The target is a bacterial salicylate esterase.

Target sequence: MEQNCLNDGESLRDSIPPRCQALFDSLARESDDRTMVMPFEMWREVLLNDADLELARSSYARLSPEPYQPWLDKLDLKQFYSLRIPKSYLYCTEDNVLPQGDWGWHPRMSSRLGLFRFVQMSGSHEVMFSNPVGLAEKMIAAGRD

Starting binder sequence: MSELEKIIEKFLDKLKEFYFESGIFFGVGAFFLLKLKKYKNKKIYEEIQKLAEEIVELNKEEQ

Structure prediction before any mutation:
Amino acid sequence: MEQNCLNDGESLRDSIPPRCQALFDSLARESDDRTMVMPFEMWREVLLNDADLELARSSYARLSPEPYQPWLDKLDLKQFYSLRIPKSYLYCTEDNVLPQGDWGWHPRMSSRLGLFRFVQMSGSHEVMFSNPVGLAEKMIAAGRD
Amino acid sequence: MSELEKIIEKFLDKLKEFYFESGIFFGVGAFFLLKLKKYKNKKIYEEIQKLAEEIVELNKEEQ
């Protein structure tokens, strides 16, 4: 599982490569209600790339269209980045939603936290479906001071 | 369905609720937000952590 550590004043759309921006824009444009519906092939092959077909199908059935506007909204993260509390970054080693390099998860996103605890686990971007027990263990570890 | 499976379902449902409330598209990509006690998601964060602890404890019992 990768964390979206945005810069203050960024939107989620701003944080991903232009080609991914274009994809999500087109999903919303194709809908009647400005929502994004994840294609099953993208779900199975990219987001849940650590699961078999049966799990991919059952987890996909739990998804609902996601509203597009929140992806465009700029986040006010001044209070978050001013907090003097322990922060953690959980990295999923098979998360291929973002490419390696300048647009990748770690260290690009994690470095924005400043001082942080690095927590790592195997799994995809959607590890909550493929290994919920492992995710629970890591979330407890990441939540400790 | 087992007790562990029921708790895992609640955990998944609460994670989805947290992501929807935070505007984060699919997945568990907002873990730093789970530490934000000052934001409106404080109650959801605490529920998720409680469910995670229950999952780990029940998994030990079921082996």

All structures and binding outcomes here are computed predictions, not measurements.

The starting design is our reference. Its loop residue G29 makes a backbone-to-backbone hydrogen bond with target N4. Does the binder bind better with G29H?

Result: No, predicted binding is about the same. H29 rests against target E2 and still hydrogen-bonds to N4, so there appears to be room for a side chain but little reward. G29 stays.

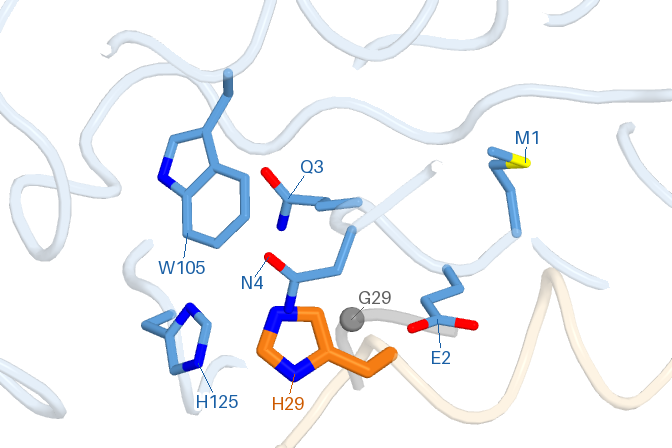
G29H, with the old residue in gray, the new in orange, and target residues including E2 and N4 in blue. The close-ups each come from a single predicted structure, whose polar contacts are dashed; the text follows the consensus of the predictions, so the two can differ.

In the binder, loop residue F31 contacts target M1, and I55 in helix 3 contacts target V133 and A136. Do F31L and I55V together favour or disfavour binding?

Result: Neither, by prediction. L31 meets target A142, while V55 keeps both partners, suggesting that a smaller branched side chain suffices there. Binder F25 and G27 lose backbone hydrogen bonds to target E66 and E126. Neither mutation is kept.

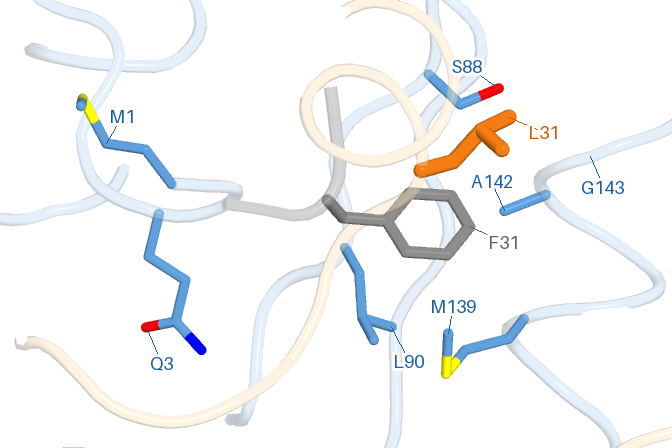
F31L with target residues including M1, L90 and A142.

Binder V56, in helix 3, sits against target A136, E137 and I140. Is V56R worth making?

Result: Probably not; predicted binding falls sharply, and no reliable pose emerges. Arginine could in principle pair with E137, but its long, charged side chain probably fits poorly where valine nestles against a helix. V56 stays.

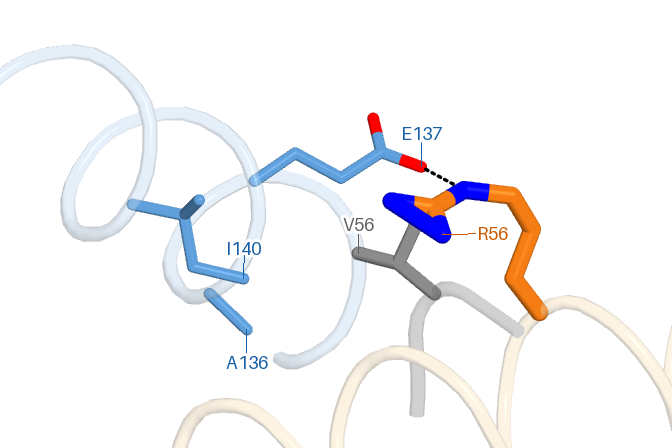
V56R with target A136, E137 and I140.

Binder L12, in helix 1, touches target M128, and binder F31 touches target M1. What do L12A and F31Y do to affinity?

Result: They leave predicted affinity about unchanged and are not kept. A12 still reaches M128, Y31 lies on target L90, and binder K35 gains target K87. Binder F25 loses target F24, and G27 loses its bond to target E126. The gains and losses may cancel.

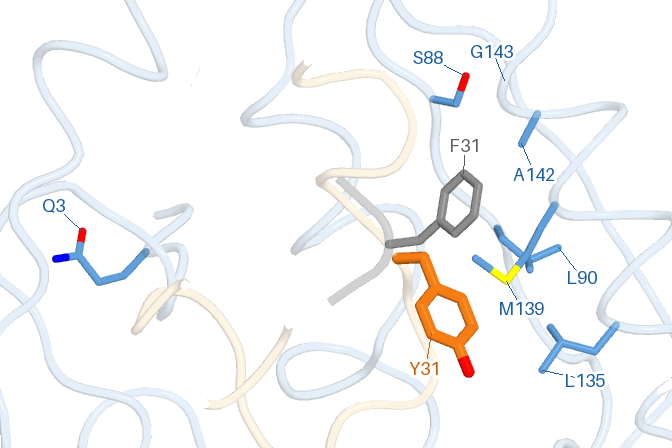
F31Y with target residues including S88, L90 and M139.

The backbones of binder loop residues F26 and G27 hydrogen-bond to target H125 and E126, respectively. If a variant with F26L and G27E were built, would it beat the reference?

Result: Probably not; they are predicted to be even, so the reference stands. Side-chain packing replaces the bonds, with L26 on target M128 and E27 on H125. The loop seems able to settle in several comparable ways.

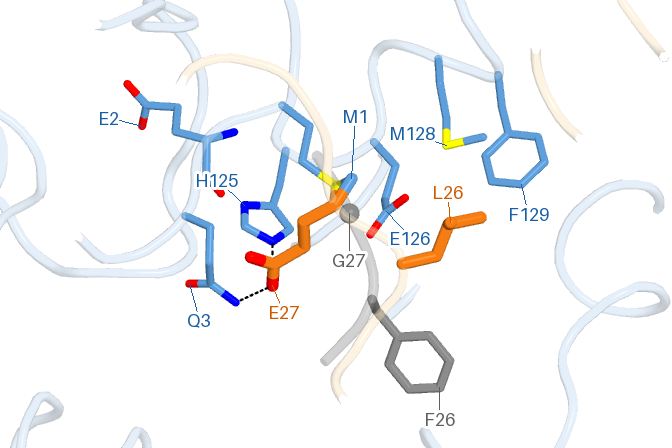
F26L and G27E with target residues including H125, E126 and M128.

Binder loop residue F25 lies against target F24, M36, M38 and E66, and its backbone hydrogen-bonds to E66. Would F25I hurt binding?

Result: No, little effect is predicted. The pose shifts, I25 keeps only its packing against E66, and binder G27 loses its bond to target E126. The contacts do not explain why these losses cost so little. F25 stays.

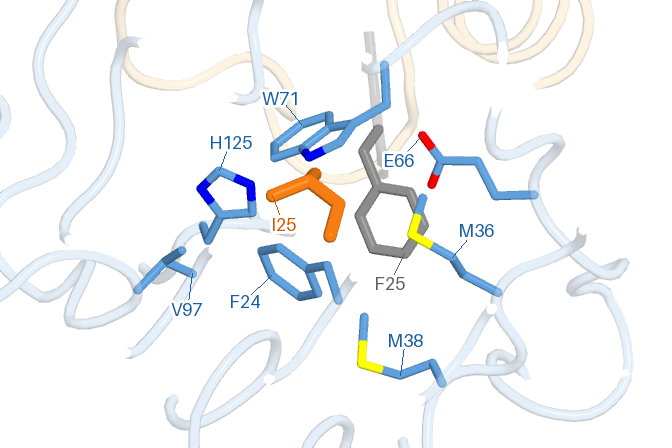
F25I with target residues including F24, M36, M38 and E66.

Binder F26 bonds through its backbone to target H125, while binder F31 rests on target M1. Does the binder bind better with F26A and F31I?

Result: No, about the same is predicted, and neither is kept. A26 only grazes M1 and H125, and I31 finds no lasting partner. Both rings apparently contribute little in this design.

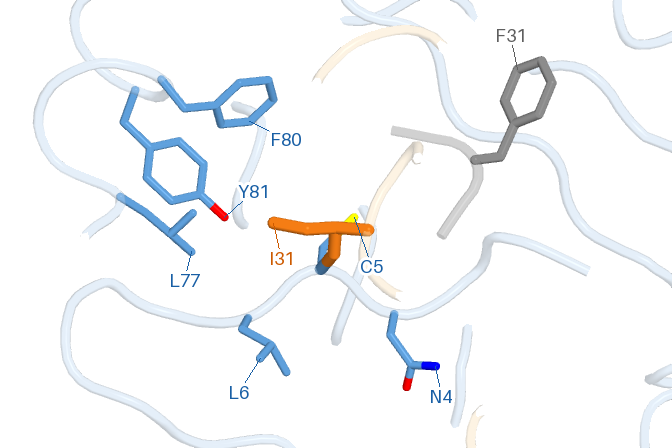
F31I, with the old binder laid onto the new pose, and target residues including L6, L77 and F80.

Binder F31 contacts target M1, and binder V56 contacts target A136, E137 and I140. Does combining F31Y with V56Y favour or disfavour binding?

Result: It strongly disfavours predicted binding, leaving no trustworthy pose, and is dropped. F31Y was tolerated alongside L12A, whereas arginine at 56 was not tolerated. That points to crowding at 56, although this step does not isolate V56Y.

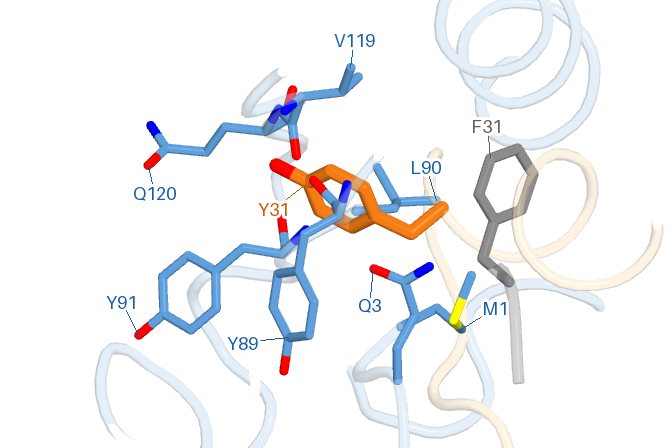
F31Y, with the variant laid onto the earlier design's pose, and target residues including M1, Y89 and L90.

Binder loop residue F32 leans on target N4 and C5. Is F32L worth making?

Result: Not for binding; no real change is expected. L32 contacts target M1, E2, F80 and L113, perhaps trading one loose hydrophobic fit for another. F32 stays.

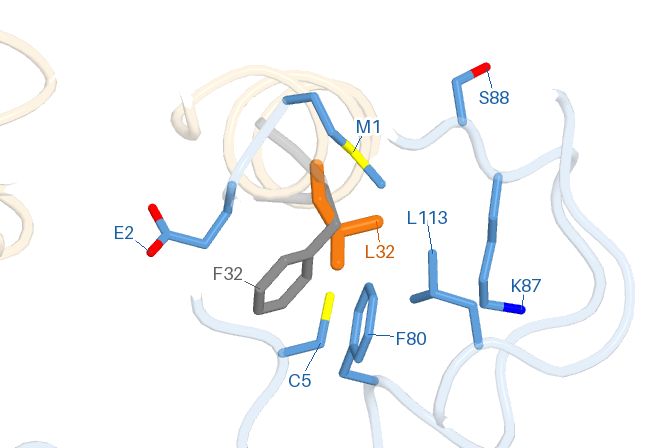
F32L with target residues including M1, E2, F80 and L113.

Binder loop residue I24 just brushes target L12 and E66, while A52 in helix 3 sits against target A136 and I140. What do I24V and A52I do to affinity?

Result: They greatly lower predicted affinity, no dependable pose is found, and both are dropped. Isoleucine may be too bulky where alanine lets two helices approach closely, but I24V could also contribute.

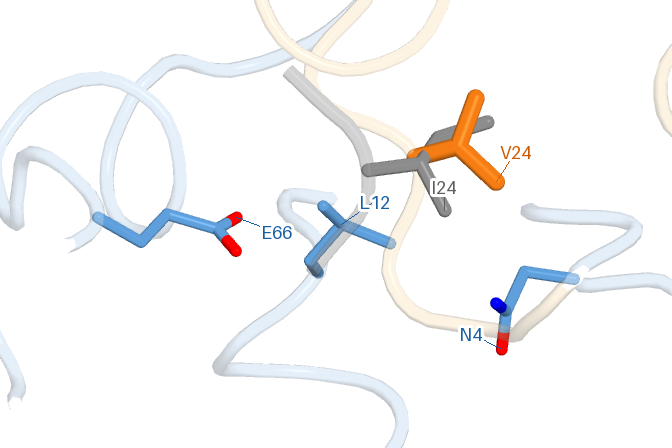
I24V, with the variant laid onto the earlier design's pose, and target N4, L12 and E66.

Binder L15, in helix 1, packs against target M128 and M139. Would an L15A variant beat the reference?

Result: Probably not; it is predicted to fall short. A15 has no stable contact, the pose moves, and binder F25 loses target F24, M38 and its bond to E66. Alanine is probably too short to reach the two methionines and steady the helix. L15 stays.

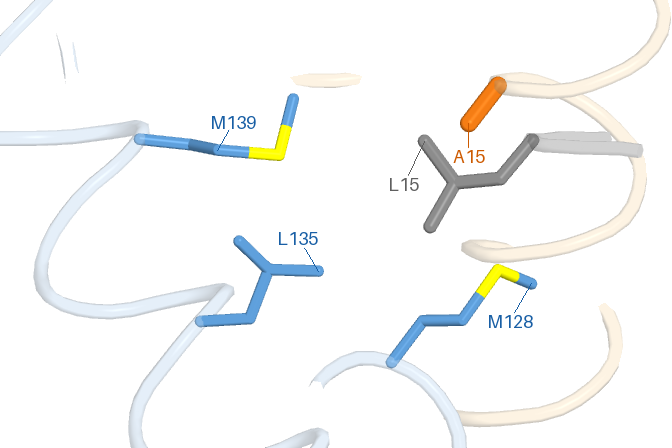
L15A with target M128, L135 and M139.

Binder Y39, in helix 2, rests on target Q79 and F80. Would Y39I hurt binding?

Result: No, likely no real effect. I39 contacts target L83 instead, suggesting that this patch accepts an aliphatic side chain as readily as a ring. Y39 stays.

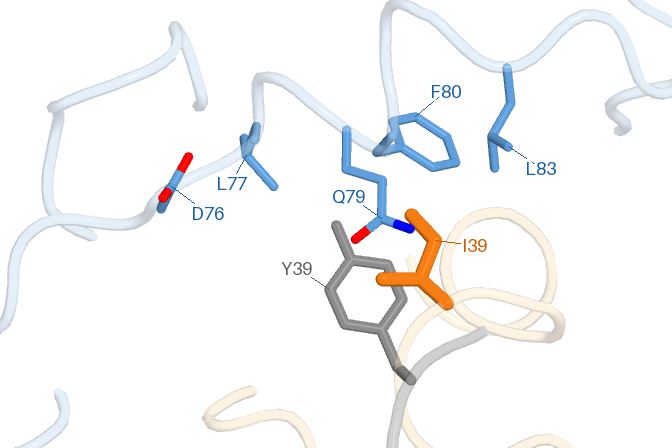
Y39I with target residues including Q79, F80 and L83.

Binder L12 touches target M128, and the backbone of binder G27 bonds to target E126. Does the binder bind better with L12D and G27Q?

Result: No, predicted binding is about level, and neither is kept. In a shifted pose, D12 still meets M128, while Q27 skims target Q3 and N4. Binder F25 loses target F24, M36 and M38, but binder F11, I24 and F26 gain target M128, F80 and L12, respectively. This repacking may offset the losses.

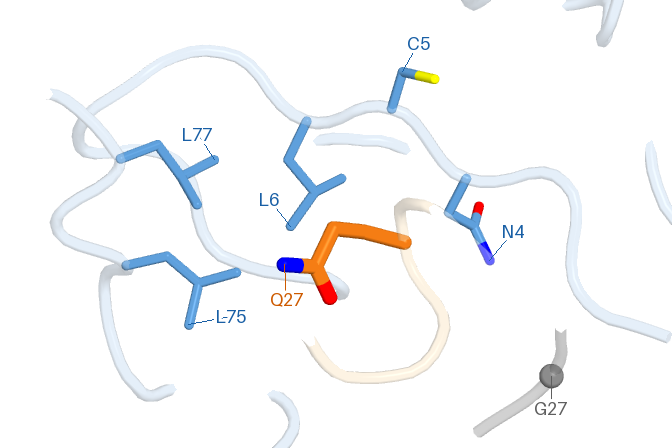
G27Q, with the old binder laid onto the new pose, and target residues including N4, C5 and L6.

Binder F11, in helix 1, covers target L135, A136 and M139, while binder I24 lightly touches target L12 and E66. Do F11L and I24L favour or disfavour binding?

Result: They heavily disfavour predicted binding and are dropped. Neither leucine holds a contact, and binder G27 loses its bond to target E126. Losing the broad F11 ring is a plausible cause, but both variants that alter I24 fare badly, so its role remains open.

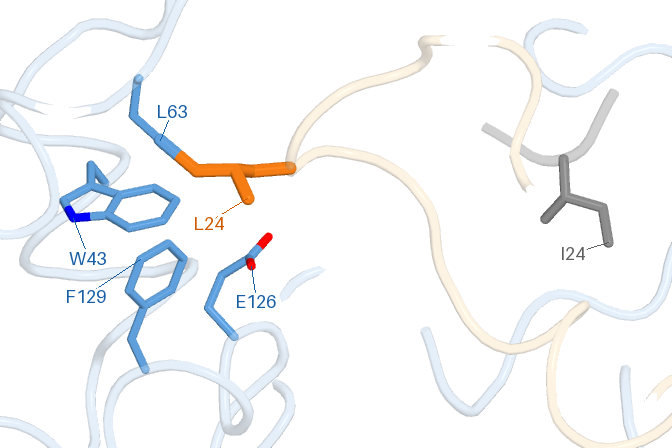
I24L, with the old binder laid onto the new pose, and target W43, L63, E126 and F129.

Binder K16, in helix 1, hydrogen-bonds to the backbone of target R62, and binder loop residue V28 contacts target M128. Are K16M and V28P worth making?

Result: Probably, yes. A gain in binding is predicted, and this variant becomes the reference. M16 packs against target M128 and F129, while P28 only brushes target L90, C92, D95, H125 and V127. Binder F25 loses target F24 and its bond to E66. Methionine may suit this hydrophobic patch better than lysine, and proline may stiffen the loop, but their effects cannot be separated.

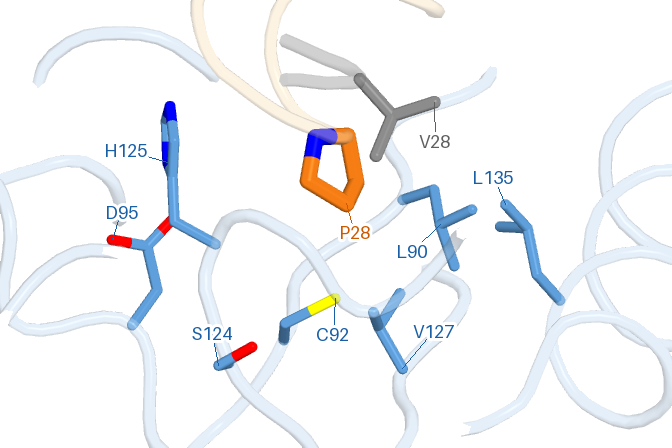
V28P with target residues including L90, C92, D95, H125 and V127.

In this reference, binder K35 in helix 2 hydrogen-bonds to the backbone of target P86 and touches target G143. What does K35S do to affinity?

Result: It raises predicted affinity and is kept. S35 contacts target F80 and K87 and hydrogen-bonds to the backbone of S88. As the pose shifts, binder F26 gains target L12, binder P28 gains target W43 and L63, and binder F32 loses target F80. A short, neutral side chain may let the helix approach the strand without placing a positive charge near K87.

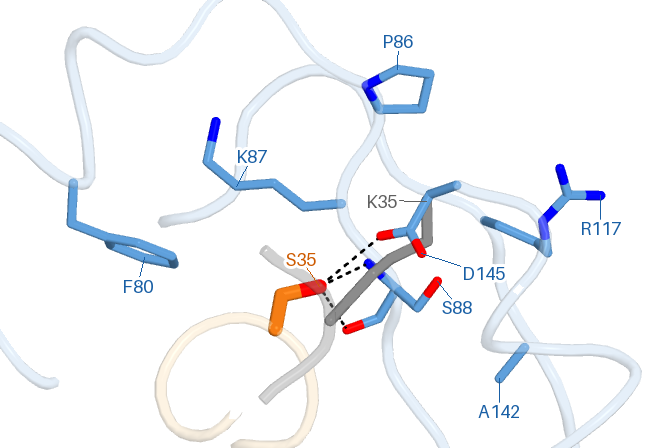
K35S with target residues including F80, P86, K87 and S88.

The best design carries K16M, V28P and K35S, and is predicted to bind far better than the start, with a confidently modelled interface.

Final binder sequence: MSELEKIIEKFLDKLMEFYFESGIFFGPGAFFLLSLKKYKNKKIYEEIQKLAEEIVELNKEEQ

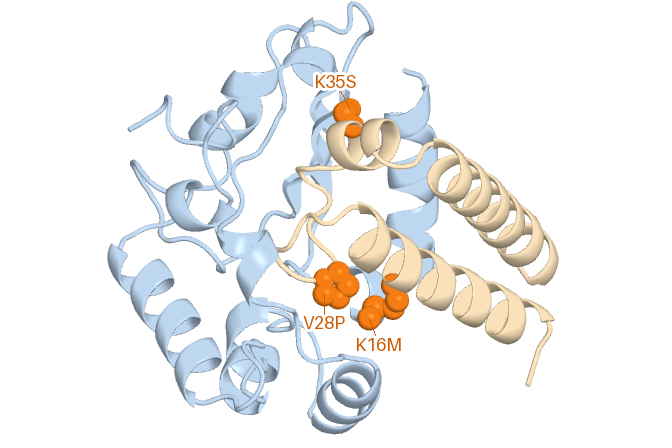
The whole final complex, with the target pale blue, the binder pale orange, and the side chains that differ from the start as orange spheres.

The predictions favour a hydrophobic core against target M128, F129 and the helix spanning P132 to I140. In binder helix 1, keep a sizeable nonpolar side chain at 15 and, with less certainty, the ring at 11 and methionine at 16. Beside them, binder E9 and D13 form salt bridges with target R62. In helix 3, the predictions favour compact A52 and V56 against target A136 and I140. Avoid bulk there, with the clearest evidence at 56. In helix 2, they favour a small hydrogen-bonding residue at 35, facing the backbone of target S88.

Binder positions 12, 39, 55 and most of the loop positions tried accept substitutions, though only the starting design was tested this way. In the final model, binder F25 and F26 meet target W71, P28 meets target W43 and L63, and F31 and F32 meet the strand around target L90, so the loop may now be less forgiving. The predictions favour keeping P28 together with M16, and leaving I24 alone until it has been tested by itself.